The surface covered in this design is a tyrosine-rich patch of loops, strands and short helices on a bacterial SET domain-containing protein-lysine N-methyltransferase. The binder is a nanobody that meets it mainly through its CDR3 loop. All structures and binding effects described here are predicted by computation, and none has been measured.

Target sequence: MEGLEIKNTEQKGRGVFATRDFREGDLIETCHIIECPEQDTELIDRTFLYNYYFNWGPKRNKVAIALGYGSLYNHSYEPNGVYTKDFDKKLLIFKCLKPIKKGEEITVLYRDNPNDKTPVWFEVKK

Starting nanobody: QVQLQESGGGLVQAGGSLRLSCAASEHIYNILAVGWFRQAPGKEREFVAAIRVYDDSTYYADSVKGRFTISRDNAKRTQYLQMSSLKPEDTAVYYCAAKKITRSGYIRGRYDYWGQGTQVTVSS

Predicted complex (target, then binder):
């Protein structure tokens, strides 16, 4: 992968890291997806792949595994990357949301609704 | 190991009300939702209600919509299910559950942390 590498993180397993700078709006990666048949949705929830699949389809009723590094980007409530879905071409497209320097982890907000941009973090310190 | 503990189950007459509580033994990081499932004898476990922790958006099964209300108190690590207008078909073991954030973001489907269950019995 040009500009990308996989590295271990302390708390999130493996992650995708920049090996060059990215500017806001730059294409990071275009990932082909494997769309699971609808009947397999319940089955995949009983497997380790539960941790890696994306919601898929305009009705959000299917699941997909992203190829390339697509299923390896970690979650952040302050992401520096963003992804969009192309259902017709079966692509998951990662773009730079804000400047990323060489060596930084590339993160995205995991979301059920593609329009939900609200951060989701549940630790409240007193 | 995170533990979830339900309380508030019991016997109630049809038309009555119960409030279930679920407490977590410690903070659970990266939680998308907390919710309730139920299982009647001879039936599969079914979704009842969930609340998304960040914005308190609520989701209900059609069979309980308008009768049950889910809420939570993050400071106490506790969620609640207020059940009203109870019917004999609401009789089941009720399980508290929590779902971690995954790439799917789905509220439905697999949940990751489970309580032991509390019996609710609604007599006619």
């Amino acid at each position: 992968m040009e500009g990308l590498e996989i590295k271990n993180t302390e708390q999130k397993g493996r992650g995708v890291f920049a090996t060059r700078d990215f500017r806001e709006g730059d294409l990071i990666e275009t990932c082909h997806i494997i769309e699971c048949p609808e009947q397999d949705t319940e089955l995949i929830d009983r497997t380790f792949l539960y941790n890696y699949y994306f919601n898929w389809g305009p009705k959000r009723n299917k699941v997909a595994i992203a190829l390339g590094y697509g299923s390896l980007y970690n979650h952040s409530y302050e992401p520096n990357g963003v992804y969009t879905k192309d259902f017709d071409k079966k692509l998951l497209i990662f773009k730079c949301l804000k400047p990323i320097k060489k060596g930084e982890e590339i993160t995205v907000l995991y979301r059920d609704n593609p329009n939900d941009k609200t951060p989701v973090w549940f630790e409240v310190k007193k | 190991q995170v533990q979830l503990q339900e309380s508030g189950g019991g016997l109630v007459q049809a038309g009555g009300s119960l409030r279930l509580s679920c407490a977590a033994s410690e903070h659970i990081y990266n939680i998308l939702a907390v919710g309730w499932f139920r299982q009647a004898p001879g039936k599969e476990r079914e979704f009842v209600a969930a609340i998304r922790v960040y914005d308190d958006s609520t989701y209900y099964a059609d069979s309980v919509k308008g009768r049950f209300t889910i809420s939570r108190d993050n400071a106490k690590r506790t969620q609640y299910l207020q059940m009203s207008s109870l019917k004999p078909e609401d009789t089941a073991v009720y399980y508290c559950a929590a779902k971690k954030i995954t790439r799917s973001g789905y509220i439905r489907g697999r949940y990751d942390y489970w309580g032991q269950g509390t019996q609710v019995t609604v007599s006619s």

Numbering runs sequentially along each chain, without an antibody scheme. Swaps are always in the binder, and target residues are marked as such. Each variant is built on and compared with the working design, the best so far, which is initially the starting nanobody.

Problem. How does a variant with Y54I in CDR2 and R103V in CDR3 fare?

Solution. It comes out far behind in the prediction, with no reliable binding pose. Y54 normally rests on target T118 and F122. R103 lies against target Y52, F54, S71 and Y110, hydrogen-bonding to Y110 and the backbone of target N51, S71 and Y73. Valine has neither that reach nor those donors, though either swap could be responsible.

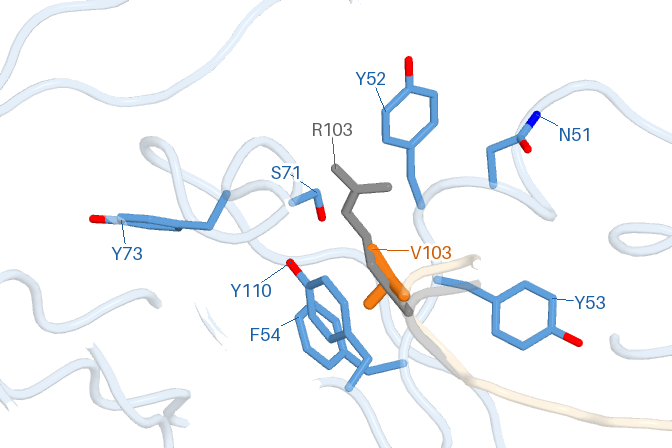
R103V near target N51, Y52, F54 and Y110, with the old side chain gray, the new one orange and target residues blue. Throughout, dashed lines are the polar contacts of just the one model drawn; the discussion ignores those that don't recur across predictions.

Problem. What happens with V53K in CDR2 together with R103Y?

Solution. The prediction puts this pair far behind, without a dependable pose. V53 has no consistent target contact to lose. Suspicion therefore falls on position 103, where a rigid ring may not follow arginine's path, but the lysine could also contribute.

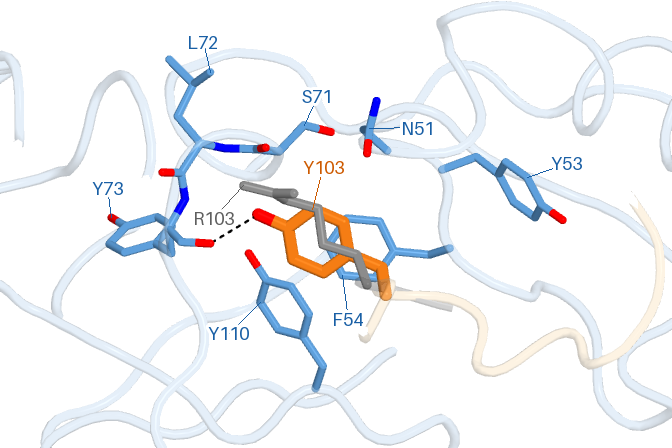
R103Y beside target N51, F54, S71 and Y110.

Problem. What is the effect of Y106H in CDR3?

Solution. The variant comes out behind in the prediction. Y106 lies against target Y53, N55 and R60 and hydrogen-bonds to the backbone of target R60 and K62. Histidine keeps touching target Y53 and bonds to it and N55, but loses the rest. Binder N30 gains contact with target H75, while K100, R103 and R110 each give up an interaction. The smaller, more polar ring probably covers this site less well.

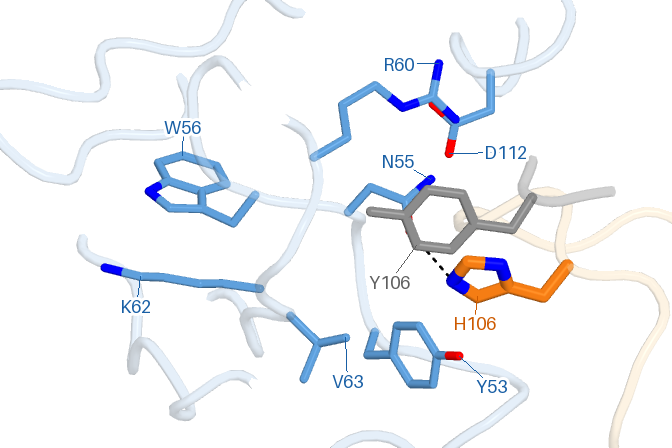
Y106H with target Y53, N55, R60 and K62.

Problem. How does S104K in CDR3 compare?

Solution. It falls far behind in the prediction, and no convincing pose emerges. S104 sits against target Y53, and its backbone hydrogen-bonds to that residue's backbone and to target N55. So close an approach probably leaves little room for a long, charged side chain.

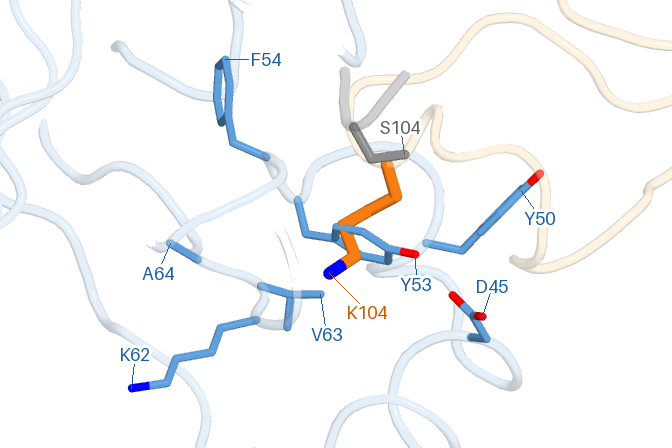
S104K laid onto the earlier design's pose, near target Y50, Y53 and F54.

Problem. What does R103T do?

Solution. Threonine lands far behind in the prediction, with no trustworthy pose. As a lone swap, it shows that position 103 matters in itself. A short, branched side chain presumably cannot span the target's aromatic pocket to reach the backbone groups that arginine engages.

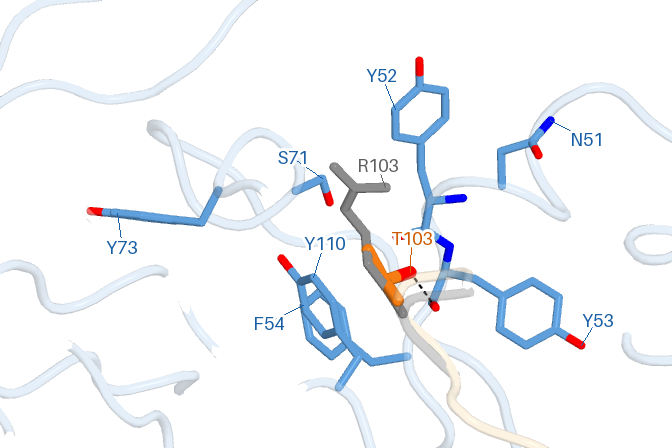
R103T among target Y52, F54, Y73 and Y110.

Problem. Where does R103S leave the design?

Solution. It ends far behind in the prediction, again without a reliable pose. Serine has no branch, so branching alone is unlikely to explain threonine's result. Both probably leave the space between target Y52, F54 and Y110 largely empty.

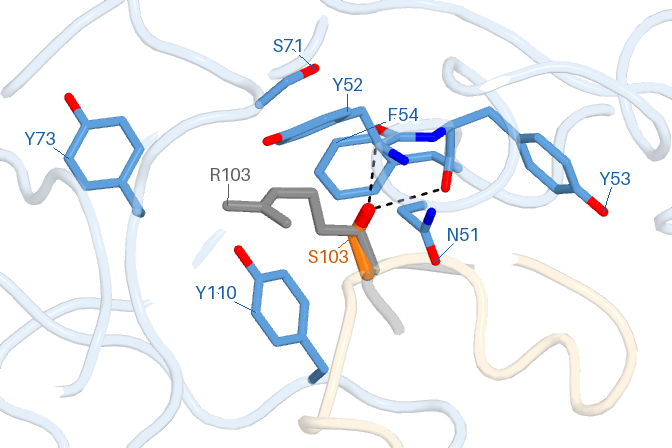
R103S with target Y52, F54, S71 and Y110.

Problem. How does R103Q perform?

Solution. This variant also comes out far behind in the prediction, and its placement is uncertain. Glutamine is longer than serine and can donate hydrogen bonds, but that is not enough. Its amide may sit where the target's rings prefer arginine's hydrocarbon stem.

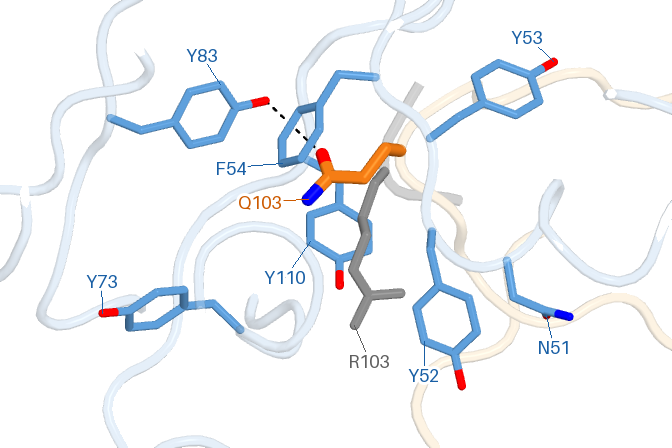
R103Q near target N51, Y52, F54 and Y110.

Problem. What follows from combining S104T and Y106R?

Solution. The combination is far behind in the prediction and yields no credible pose. Threonine adds a methyl group where the loop presses on target Y53, while arginine replaces a ring with a positive charge near target R60 and K62. Crowding and repulsion are both plausible, and the variant cannot separate them.

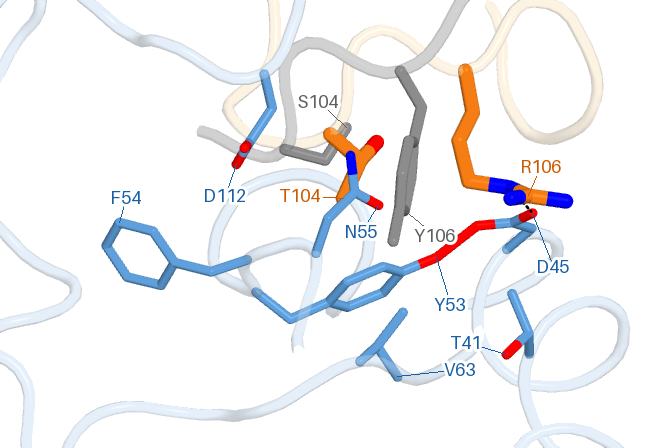
S104T and Y106R with target Y53, F54, N55 and V63.

Problem. What is the outcome of I101L in CDR3?

Solution. Leucine comes out ahead in the prediction, and I101L enters the working design. Isoleucine touches target H75, Y77 and Y110, whereas leucine here touches only H75 and Y110, so the contacts do not explain the gain. Moving the branch away from the backbone may ease the fit while keeping the side chain nonpolar.

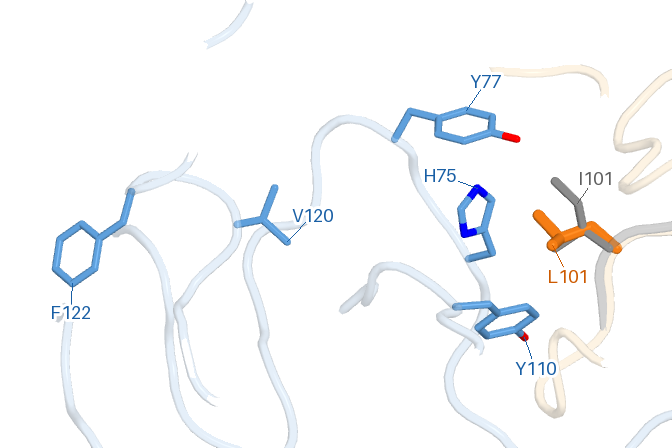
I101L beside target H75, Y77 and Y110.

Problem. How do R103P and R110K, both in CDR3, fare together?

Solution. The prediction places them far behind. Proline touches target F54 and Y110 but makes none of arginine's hydrogen bonds. K110 keeps R110's contacts with target Y50 and loses those with target D45. The binder shifts, and its R52 loses a salt bridge to target D112.

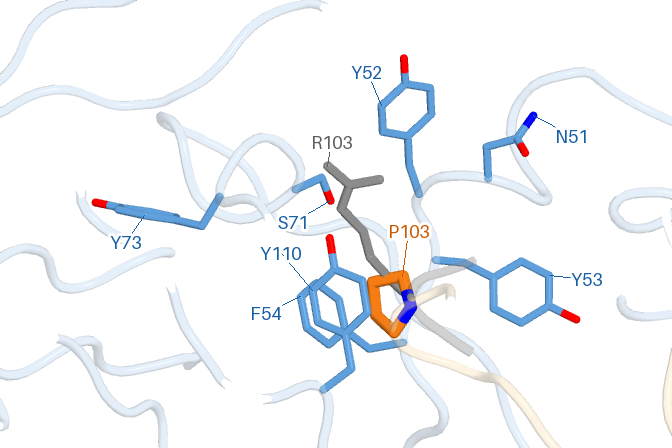
R103P with target N51, Y52, F54 and Y110.

Problem. What does R103P do alone?

Solution. It comes out far behind in the prediction, so the previous setback does not require R110K. Proline lies against target Y52, F54 and Y110, but the pose moves and binder R110 loses its backbone bond to target D45. Touching the rings evidently falls short, perhaps because proline is short and constrains the loop.

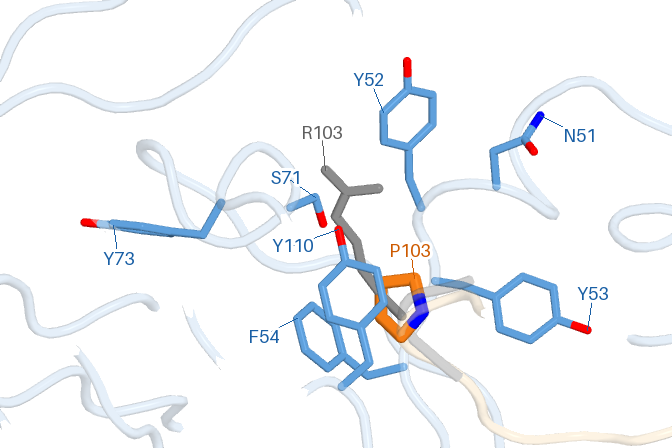
R103P among target Y52, F54, S71 and Y110.

Problem. What happens when Y106F accompanies R103P?

Solution. The variant is behind in the prediction, though less so than with R103P alone. In a shifted pose, F106 loses tyrosine's hydrogen bonds but lies against target Y53, N55, N61, V63, P114 and D116. Binder R108 gains a salt bridge to target D45, while R52, K100 and T102 lose contacts. Phenylalanine appears to soften the cost of proline without cancelling it.

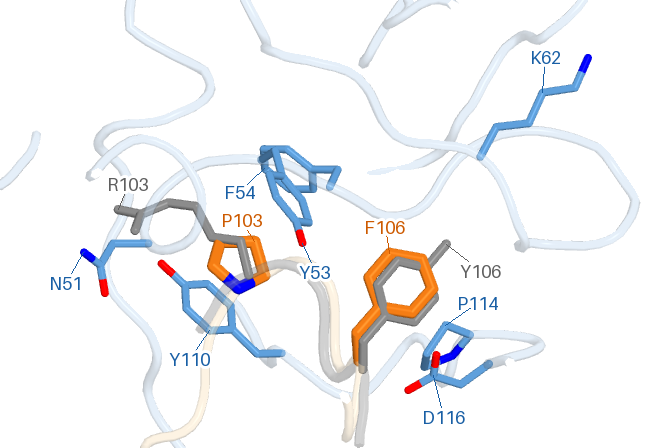
R103P and Y106F near target Y53, F54, Y110, P114 and D116.

Problem. How does R52K in CDR2 fare with R110L?

Solution. This pair finishes far behind in the prediction. K52 preserves the salt bridge to target D112 and adds contact with target V120. L110 leaves target D45 and Y50 for K125, and as the binder moves, its Y106 loses contacts with target Y53, R60 and K62. Losing R110's anchorage is the likelier cause, although neither swap is tested alone.

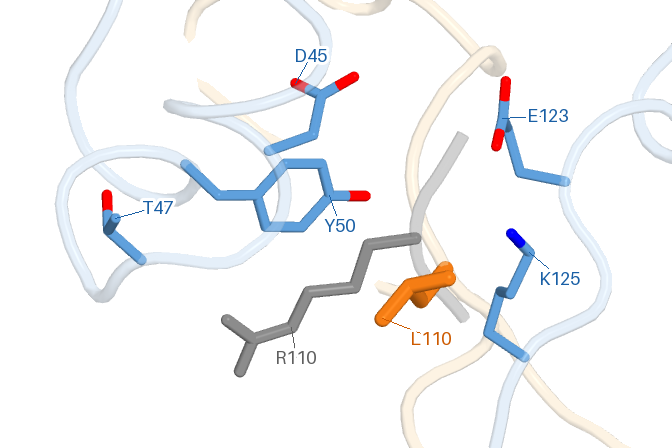
R110L with target D45, T47, Y50 and K125.

Problem. What comes of Y54N together with R103N?

Solution. The prediction leaves the variant far behind, with no dependable pose. In the current working design, Y54 only grazes target Y77. The larger loss is probably at 103, where asparagine is short and polar, but the pairing leaves that unproven.

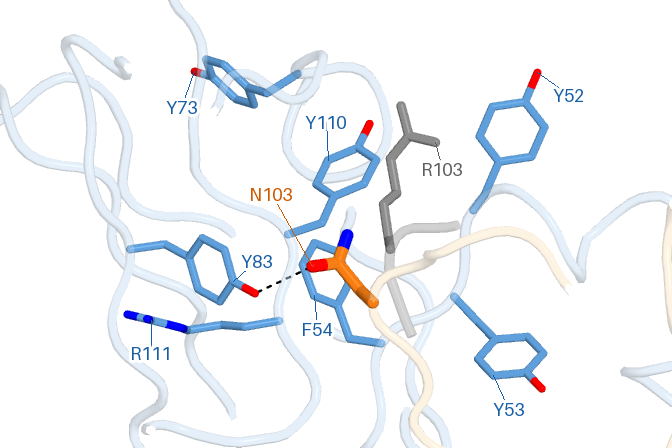
R103N near target Y52, F54, Y73 and Y110.

Problem. What is the effect of I107L in CDR3?

Solution. It comes out about level in the prediction and is not kept. Neither side chain makes lasting contact with the target. The pose shifts and binder R108 gains a hydrogen bond to the backbone of target R60, with no clear predicted benefit.

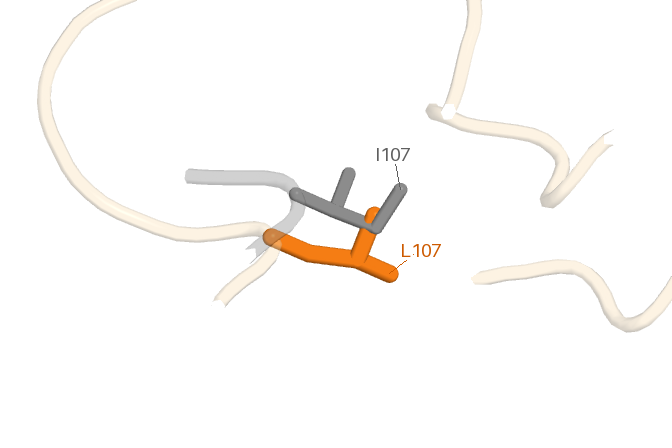
I107L, with no target residue close enough to be drawn.

Problem. How do S104G and Y106F perform together?

Solution. They come out ahead in the prediction, and both join I101L in the working design. Glycine gives up serine's packing against target Y53 but retains the backbone hydrogen bonds to target Y53 and N55. F106 drops tyrosine's hydrogen bonds, stays against target Y53, N55 and R60, and adds V63. In the adjusted pose, binder R110 gains a bond to the backbone of target T47. A more flexible loop and a less polar ring may settle better here, though the credit cannot be divided.

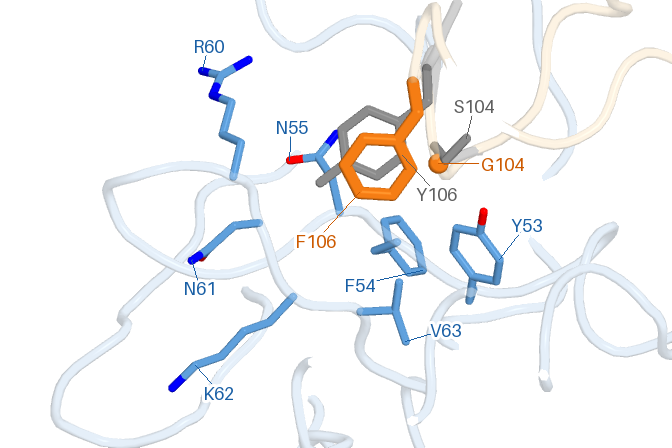
S104G and Y106F with target Y53, N55, R60 and V63.

Problem. What happens with N30F in CDR1 and K100R in CDR3?

Solution. The prediction shows little change, so the working design stands. F30 rests on target H75 and Y77, which asparagine only brushes. R100 keeps lysine's hydrogen bond to target N51 but loses its packing on target Y50, and binder R110 loses its bond to target T47. These gains and losses may offset each other.

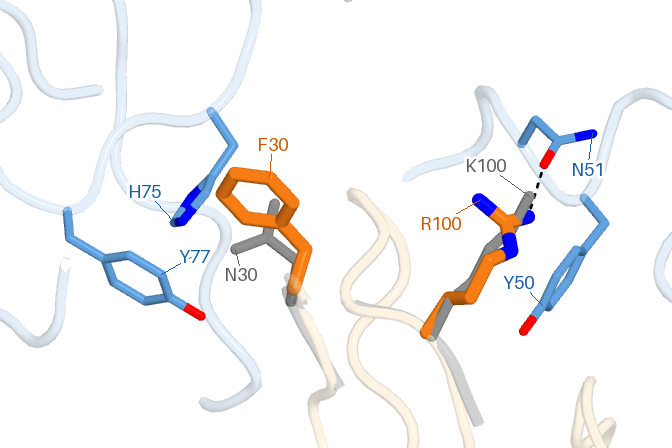
N30F and K100R with target Y50, N51, H75 and Y77.

Problem. How does T102R in CDR3 fare alongside R103M?

Solution. The variant is roughly even in the prediction and is not carried forward. M103 loses arginine's hydrogen bonds but lies against target F54, S71 and Y110. Where T102 simply touches target Y50, R102 packs against and hydrogen-bonds to both Y50 and N51, as binder K100 lets go of them. Arginine at 103 is thus replaceable in this setting. Methionine's long, flexible, nonpolar chain may fill the pocket while R102 supplies polar contacts, but neither swap is isolated.

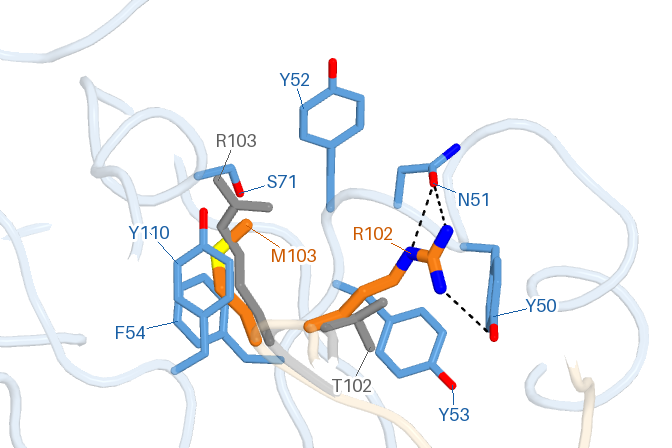
T102R and R103M among target Y50, N51, F54, S71 and Y110.

The best design overall carries I101L, S104G and Y106F. It comes out far ahead of the starting nanobody in the prediction, and its modelled interface is moderately confident.

Final nanobody: QVQLQESGGGLVQAGGSLRLSCAASEHIYNILAVGWFRQAPGKEREFVAAIRVYDDSTYYADSVKGRFTISRDNAKRTQYLQMSSLKPEDTAVYYCAAKKLTRGGFIRGRYDYWGQGTQVTVSS

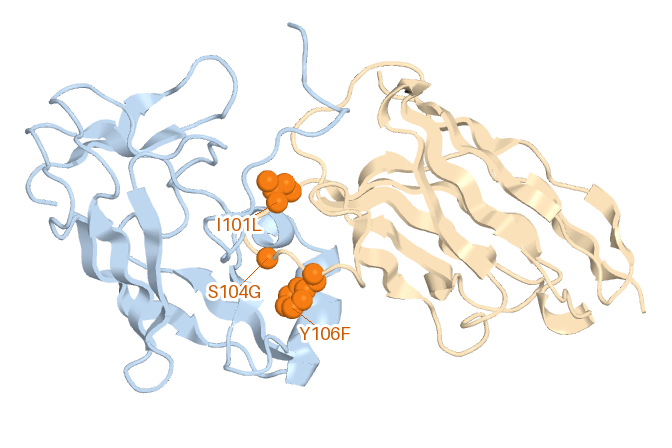
The final complex, with the target pale blue, the binder pale orange and side chains that differ from the start shown as orange spheres.

Against this target, the predictions favor an interface carried by CDR3. Position 103 wants a long, flexible side chain among target Y52, F54 and Y110, with arginine best supported because it also reaches the target backbone. Methionine holds level in the company of T102R, while every variant with a short, cyclic or amide side chain there falls behind.

Around that anchor, the predictions favor leucine at 101 against target H75 and Y110, and glycine at 104 paired with phenylalanine at 106 along target Y53, N55, R60 and V63. They support retaining binder K100, T102, R110 and D112 around target Y50, with R110 also holding target D45 and T47. They discourage added bulk at 104, histidine at 106 and, less certainly, arginine at 106 or the loss of arginine at 110. Extra contacts alone do not guarantee stronger predicted binding.